# Minibinder mutations at the SdhE interface

The binder covers a surface of the FAD assembly factor SdhE from Hyphomicrobiales that is formed by helical segments and the C-terminal tail, and that mixes hydrophobic with charged side chains. The binder itself is a helical protein of 65 residues. Every structure and effect described here comes from computation, and none is measured.

Target sequence: MTGTTHTSADLDTRRRRIMFRAWHRGMREMDLVFGGFCDAMIRDLNDVELDELETLMAENDQDLFKWIMGERPVPAEHDTAIYRRILAHRDQMTF

Starting binder sequence: PSKSLLMLMMYIVVRKLKRRGPNSSFYKEAKRIYEDAWKNVKNYTYDELERVLREIRRIRRRQLQ

The predicted pose of the binder on its target:
């Protein structure tokens, strides 16, 4: 499911920007992982969690993909509760 | 779908196999198939990777029987 049909219109400017970036990354699989995570969780994240999410999302998609797929360990600076929650969301995805 | 998307789909199924039975032959077989595909993804065509995904899905269905 994409995020374009959900209630992003009621989000504050910061969360709307994060949602847009999550769904418009340039790799379809990364759109699905980050966009899907944000669709489910973004309303419940506090500012610190949003900071961690934005910091992770600033990395390039090739590196993110390799970490999320387990090819390389995630760098220590991104080994956060948010990262682990994204992995948990990945494990629940269906196709 | 791209090769990368096919690999993500395989990985998710392997993770589900692990969660149901981390020591099972089903998980171990699927993991080996996934790891080989990942190491050699440049050498696979899209059609070949789709067949690998179908095989991993078949293992999952057997696990659930």
């Amino acid at each position: 499911m994409t995020g374009t049909t959900h209630t992003s219109a009621d989000l504050d400017t910061r969360r709307r920007r994060i949602m847009f970036r999550a769904w418009h990354r340039g790799m379809r699989e990364m759109d699905l992982v980050f966009g899907g995570f944000c669709d489910a969780m973004i309303r419940d994240l506090n500012d610190v969690e949003l900071d961690e999410l934005e910091t992770l999302m600033a990395e390039n998609d090739q590196d993110l993909f390799k970490w999320i797929m387990g090819e390389r360990p995630v760098p220590a600076e991104h080994d956060t509760a948010i990262y682990r929650r994204i992995l948990a969301h990945r494990d629940q995805m269906t196709f | 779908p791209s090769k990368s998307l096919l690999m993500l789909m395989m990985y998710i199924v392997v993770r589900k196999l692990k969660r149901r039975g981390p020591n099972s032959s089903f998980y171990k077989e699927a993991k080996r198939i996934y790891e080989d595909a990942w190491k050699n993804v440049k050498n696979y065509t899209y059609d070949e990777l789709e067949r690998v995904l179908r095989e991993i899905r078949r293992i999952r269905r057997r696990q659930l029987q």

Each trial mutates the parent, meaning the best binder so far, and is compared with it.

## 1. Leu5Met

Scoring of Leu5Met places it above the parent in predicted binding. In the binder's first helix, Leu5 rests against target Glu29 and Phe95. Methionine keeps both contacts, reaches target Arg28 and Leu32, and adds a backbone hydrogen bond to Glu29. Its longer, flexible side chain probably fits this patch better. Elsewhere, binder Tyr11 gains a hydrogen bond to the backbone of target Met69, and binder Ile12 meets target Arg90. Met5 is carried forward.

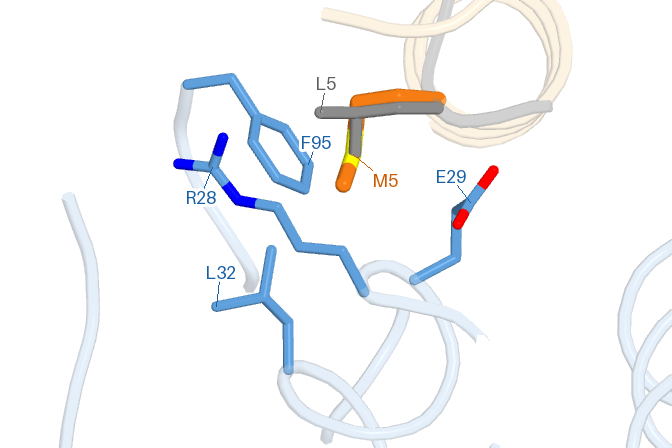
Leu5Met beside target Arg28, Glu29, Leu32 and Phe95, with the old side chain gray, the new one orange and target residues blue. Here and below, any dashes link polar atoms that lie close in one sampled model; the description keeps to bonds found in a majority of the models.

## 2. Ser4Lys/Met5Asn

Predicted binding under Ser4Lys/Met5Asn is severely impaired. In the parent, Ser4 lies against target Glu29 and Phe65, next to the patch that Met5 covers. The variant cannot be placed reliably, so its contacts are unknown. Lysine may crowd the site, or the shorter, polar asparagine may give up methionine's packing.

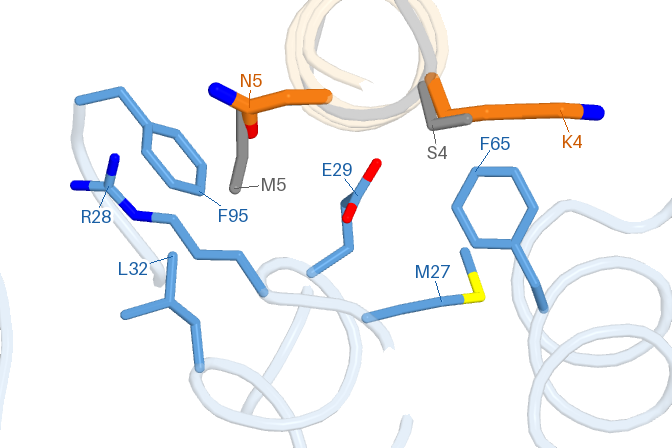
Ser4Lys/Met5Asn laid onto the parent's pose, near target Arg28, Glu29, Leu32 and Phe65.

## 3. Trp38Lys

Introduced into the parent, Trp38Lys produces a large gain in predicted binding. Trp38, in the binder's second helix, contacts target Phe65 and Glu71 and hydrogen-bonds to the latter, whereas lysine only grazes Glu71. Binder Lys16 gains a hydrogen bond to the backbone of target Met93, while binder Ser4 loses its packing against target Glu29. These contacts do not readily explain so large a gain, though removing the bulky ring may let the first helix settle better. Lys38 is kept.

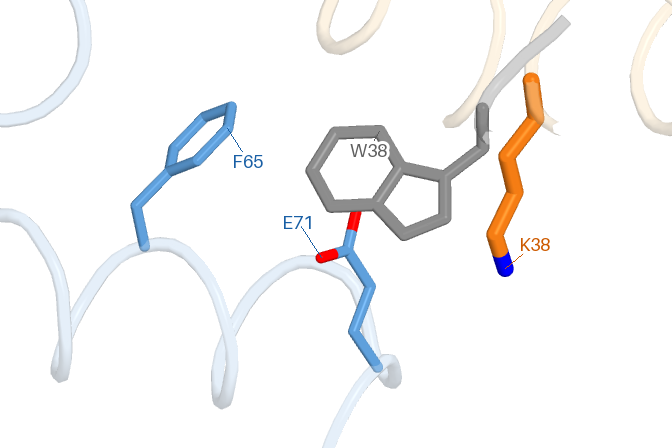
Trp38Lys with target Phe65 and Glu71.

## 4. Tyr11Glu/Arg57Met

The prediction places Tyr11Glu/Arg57Met below the parent. Glutamate at binder position 11 still touches target Met69, but lacks tyrosine's hydrogen bond to that residue's backbone and its packing against target Arg90. In the binder's third helix, Met57 rests on target Phe95, whose backbone Arg57 hydrogen-bonds in the parent. Either mutation could account for the decline, which new contacts elsewhere do not offset.

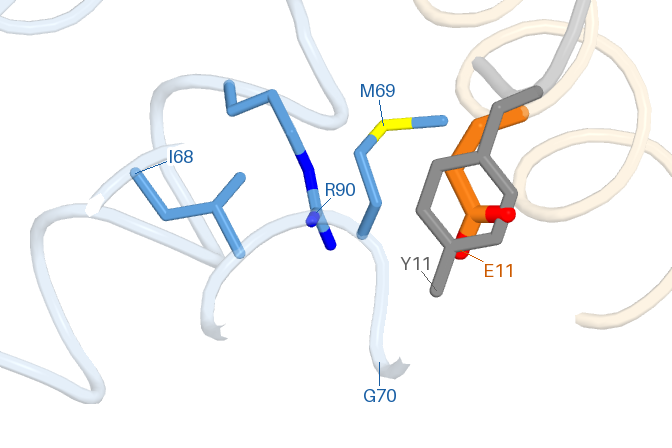
Tyr11Glu with target Ile68, Met69, Gly70 and Arg90.

## 5. Ile12Val

Modelled binding under Ile12Val is roughly preserved. Ile12, in the binder's first helix, contacts target Arg90, Met93 and Phe95. Valine, one carbon smaller, loses only Met93, which suggests that this contact is dispensable. The parent retains Ile12.

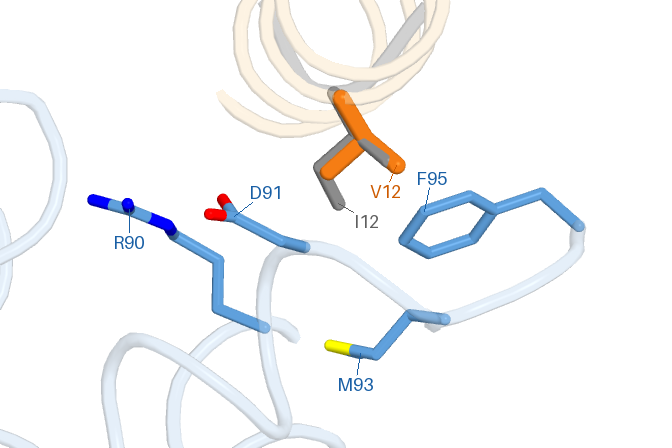
Ile12Val with target Arg90, Asp91, Met93 and Phe95.

## 6. Tyr11Leu/Ile12Val

Introducing Tyr11Leu/Ile12Val produces a gain in computed binding. Leu11 keeps tyrosine's packing against target Met69 and Arg90 without the hydrogen bond, and Val12 behaves as in trial 5. Target Arg90 also gains contact with binder Leu8 and loses packing with binder Arg15. Since Ile12Val alone changes little, the comparison points to Leu11, at least alongside Val12. A compact hydrophobic side chain may matter more here than the hydrogen bond. Both mutations are carried forward.

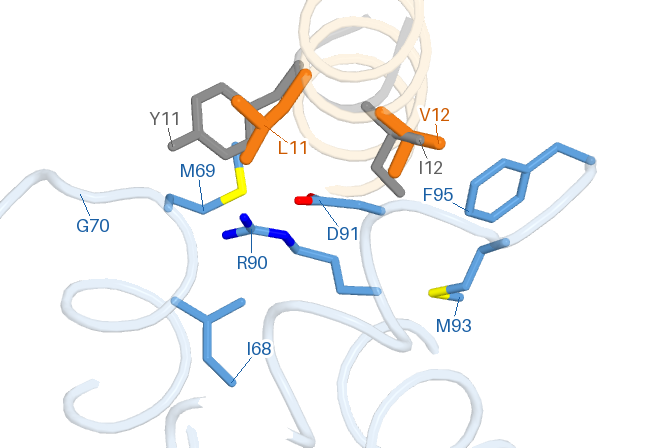
Tyr11Leu/Ile12Val with target Met69, Arg90, Met93 and Phe95.

## 7. Met5Leu

Met5Leu ranks below the parent in predicted binding. Met5 spans target Arg28, Glu29 and Leu32, while leucine touches only Glu29 and lacks the backbone hydrogen bond. This mirrors trial 1 and again suggests that methionine's reach is useful.

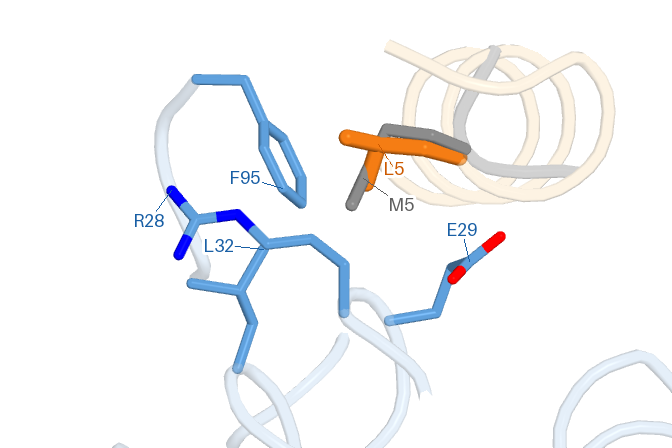
Met5Leu with target Arg28, Glu29, Leu32 and Phe95.

## 8. Lys16Phe/Arg57His

Binding under Lys16Phe/Arg57His is predicted to be greatly impaired. Lys16, in the binder's first helix, lies along target Gln92 and hydrogen-bonds to the Met93 backbone, while binder Arg57 only brushes target Phe95. Neither replacement holds a steady contact. Binder Ser4 also loses its hydrogen bond to target Glu29, and binder Val12 parts from target Arg90. Phenylalanine's inability to donate a side-chain hydrogen bond is a plausible cause, but the two mutations are not separated.

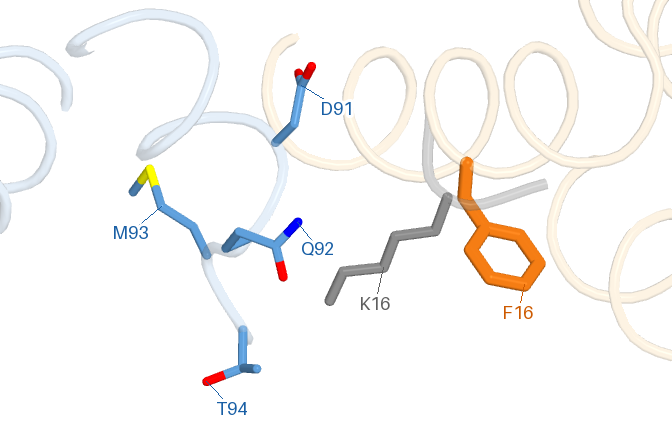
Lys16Phe with target Asp91, Gln92, Met93 and Thr94.

## 9. Arg15Glu/Lys16Ala

Made in the parent, Arg15Glu/Lys16Ala produces a large loss in predicted binding. Binder Arg15 forms a salt bridge with target Asp91, despite lying near the positive target Arg90. Glutamate would face Asp91 with a like charge, and alanine cannot supply the hydrogen bond of Lys16. Both explanations are inferences, since the variant has no dependable bound structure.

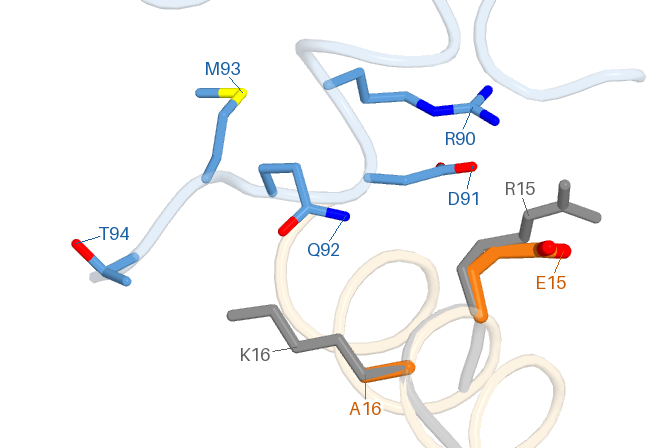
Arg15Glu/Lys16Ala laid onto the parent's pose, near target Arg90, Asp91, Gln92 and Met93.

## 10. Lys16Met/Arg57Leu

Scoring of Lys16Met/Arg57Leu puts its expected binding far below the parent's. Its position on the target is uncertain. Methionine approaches lysine in length but lacks the amine to bond with the backbone of target Met93, and leucine removes a positive charge near target Phe95. The target's C-terminal tail may favor positive, hydrogen-bonding partners, though each mutation's share is unknown.

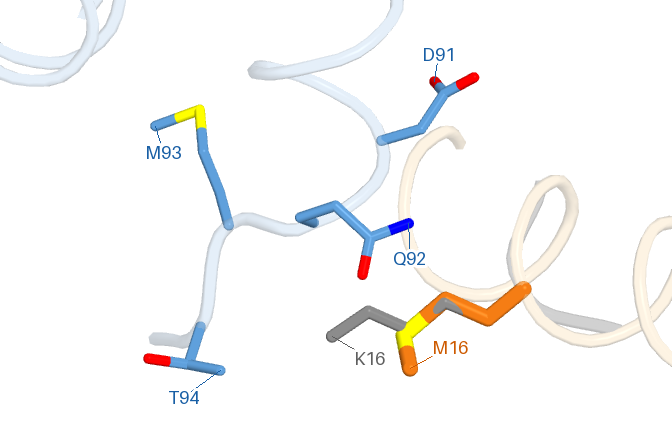
Lys16Met laid onto the parent's pose, near target Asp91, Gln92, Met93 and Thr94.

## 11. Val12Gly

Computed binding under Val12Gly is sharply impaired. Val12 sits against target Arg90 and Phe95, and the glycine variant finds no convincing placement. Glycine removes the side chain and tends to destabilize helices, which may be why this position accepts trimming from isoleucine to valine but not to glycine.

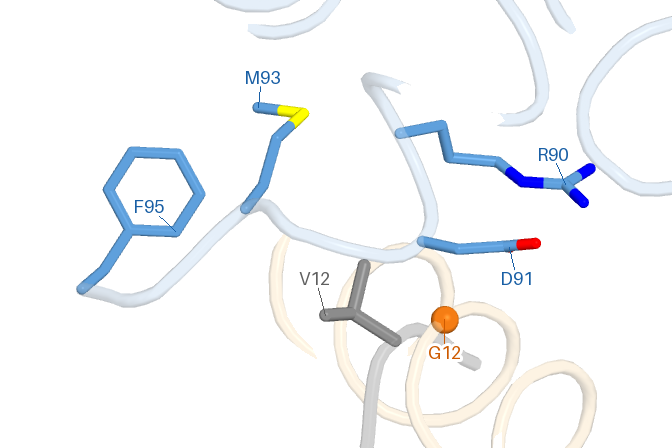
Val12Gly with target Arg90, Asp91, Met93 and Phe95.

## 12. Met5Ile/Leu8Ala

Introduced together, Met5Ile/Leu8Ala produces a large loss in modelled binding. Leu8, one helical turn from Met5 in the binder, bridges target Glu29, Met69, Arg90 and Phe95. Alanine would probably leave a gap there, and branched isoleucine may fall short of target Arg28 and Leu32. The variant's bound structure is too uncertain to check either idea.

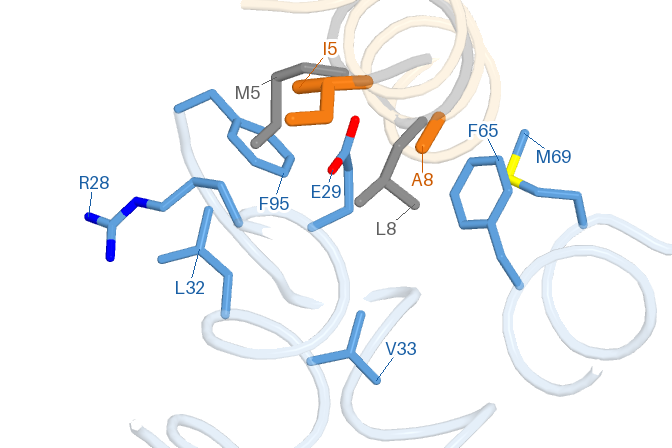
Met5Ile/Leu8Ala laid onto the parent's pose, near target Arg28, Glu29, Leu32, Met69 and Phe95.

## 13. Arg19Ala/Tyr34Asn

The prediction places Arg19Ala/Tyr34Asn above the parent. Arg19, in the binder's first helix, only skims target Gln92, as Tyr34 in the second helix does target Met69. Neither smaller replacement keeps a steady contact, so the contacts do not explain the gain, and neither mutation can be credited alone. Both are carried forward.

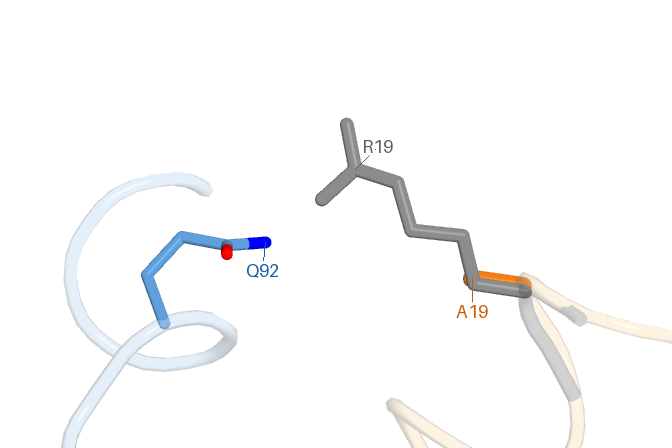
Arg19Ala with target Gln92.

## 14. Met5Leu/Leu17Met

Predicted binding under Met5Leu/Leu17Met is impaired. Binder position 17 has no lasting target contact with either side chain. Leu5 again loses target Arg28 and Leu32, this time while keeping the backbone hydrogen bond to Glu29. Together with trial 7, this points to lost side-chain packing, although an effect of Met17 cannot be excluded.

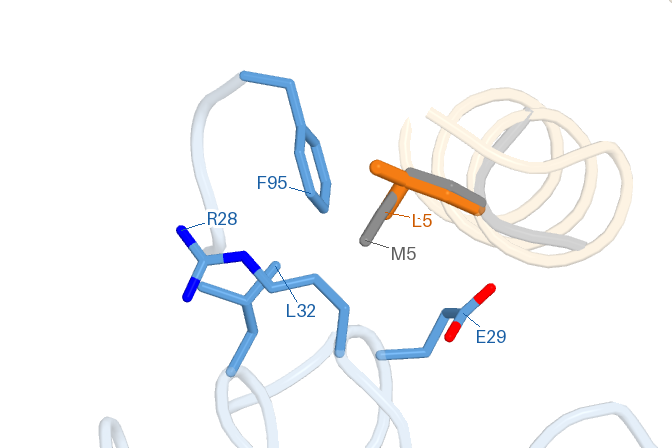
Met5Leu beside target Arg28, Glu29, Leu32 and Phe95.

## 15. Lys16Tyr

Introduced into the parent, Lys16Tyr produces a loss in expected binding. Tyrosine gives up both the packing against target Gln92 and the hydrogen bond to the Met93 backbone. Binder Val12 now touches Met93 and binder Arg60 bonds to the backbone of target Phe95, but these do not compensate. As a single mutation, this supports a role for Lys16 that trials 8 to 10 can only suggest.

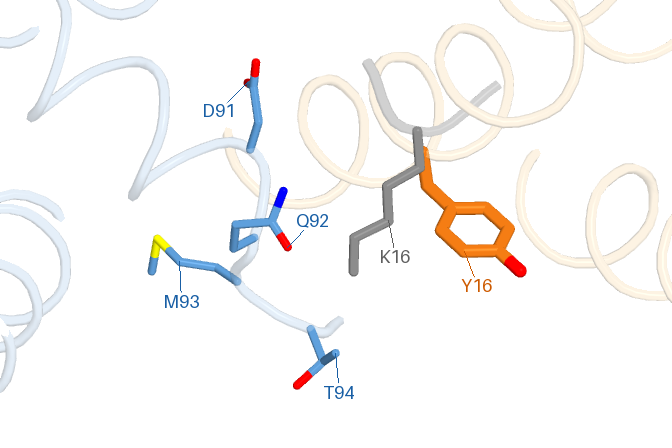
Lys16Tyr with target Asp91, Gln92, Met93 and Thr94.

## 16. Met9Gln

Scoring of Met9Gln leaves it about level with the parent in predicted binding. At this position in the binder's first helix, both side chains lean on target Phe95. Their similar length and flexibility seem to count for more than their difference in polarity. The parent retains Met9.

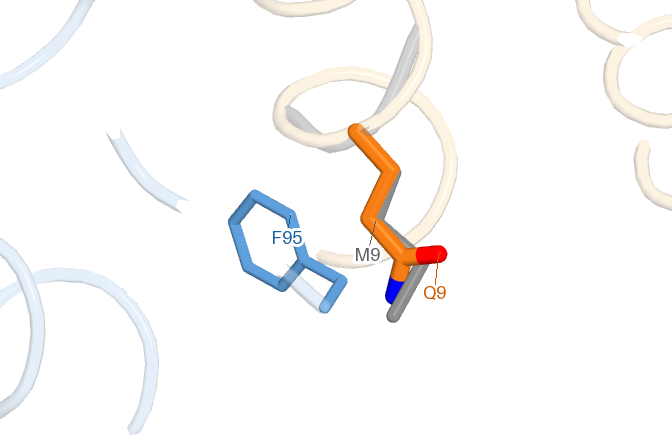
Met9Gln with target Phe95.

## The best design

The best design is the variant from trial 13, which differs from the start by Leu5Met/Tyr11Leu/Ile12Val/Arg19Ala/Tyr34Asn/Trp38Lys. It ranks far above the start in predicted binding, and its interface is modelled with confidence.

Final binder sequence: PSKSMLMLMMLVVVRKLKARGPNSSFYKEAKRINEDAKKNVKNYTYDELERVLREIRRIRRRQLQ

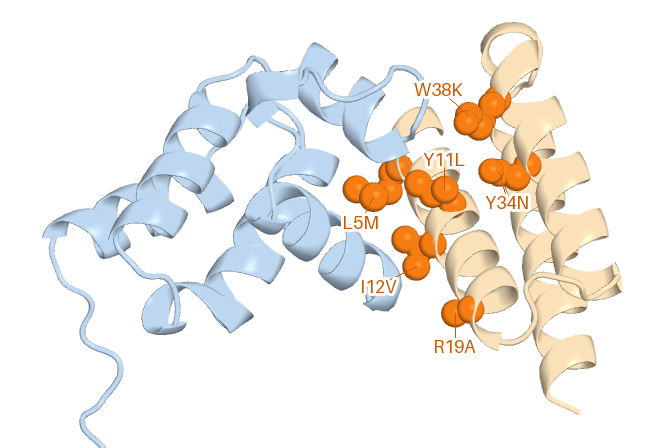
The whole final complex, with the target pale blue, the binder pale orange and side chains that differ from the start as orange spheres.

## What SdhE wants from a binder

The predictions favor an interface carried by the binder's first helix, with a hydrophobic face at positions 5, 8, 11 and 12. Position 5 does best with methionine, which reaches target Arg28 and Leu32. Leu8 sits centrally, although it is tested only in a paired mutation. Leucine suits position 11 against target Met69 and Arg90, and valine or isoleucine suits position 12 against target Arg90 and Phe95. Position 9 accepts methionine or glutamine.

Polar contacts flank this face in the model. At one end, binder Ser2 and Ser4 hydrogen-bond to target Glu29. At the other, binder Arg15 pairs with target Asp91, and binder Lys16 bonds to the backbone of target Met93. At the binder's periphery, the predictions strongly prefer lysine to tryptophan at position 38, and they favor Ala19 and Asn34 as a pair.

The predictions argue against leucine at position 5, glycine at position 12 and replacing Lys16. On the less direct evidence of paired mutations, they also disfavor lysine at position 4, asparagine or isoleucine at 5, alanine at 8, glutamate at 11 or 15, and replacing Arg57.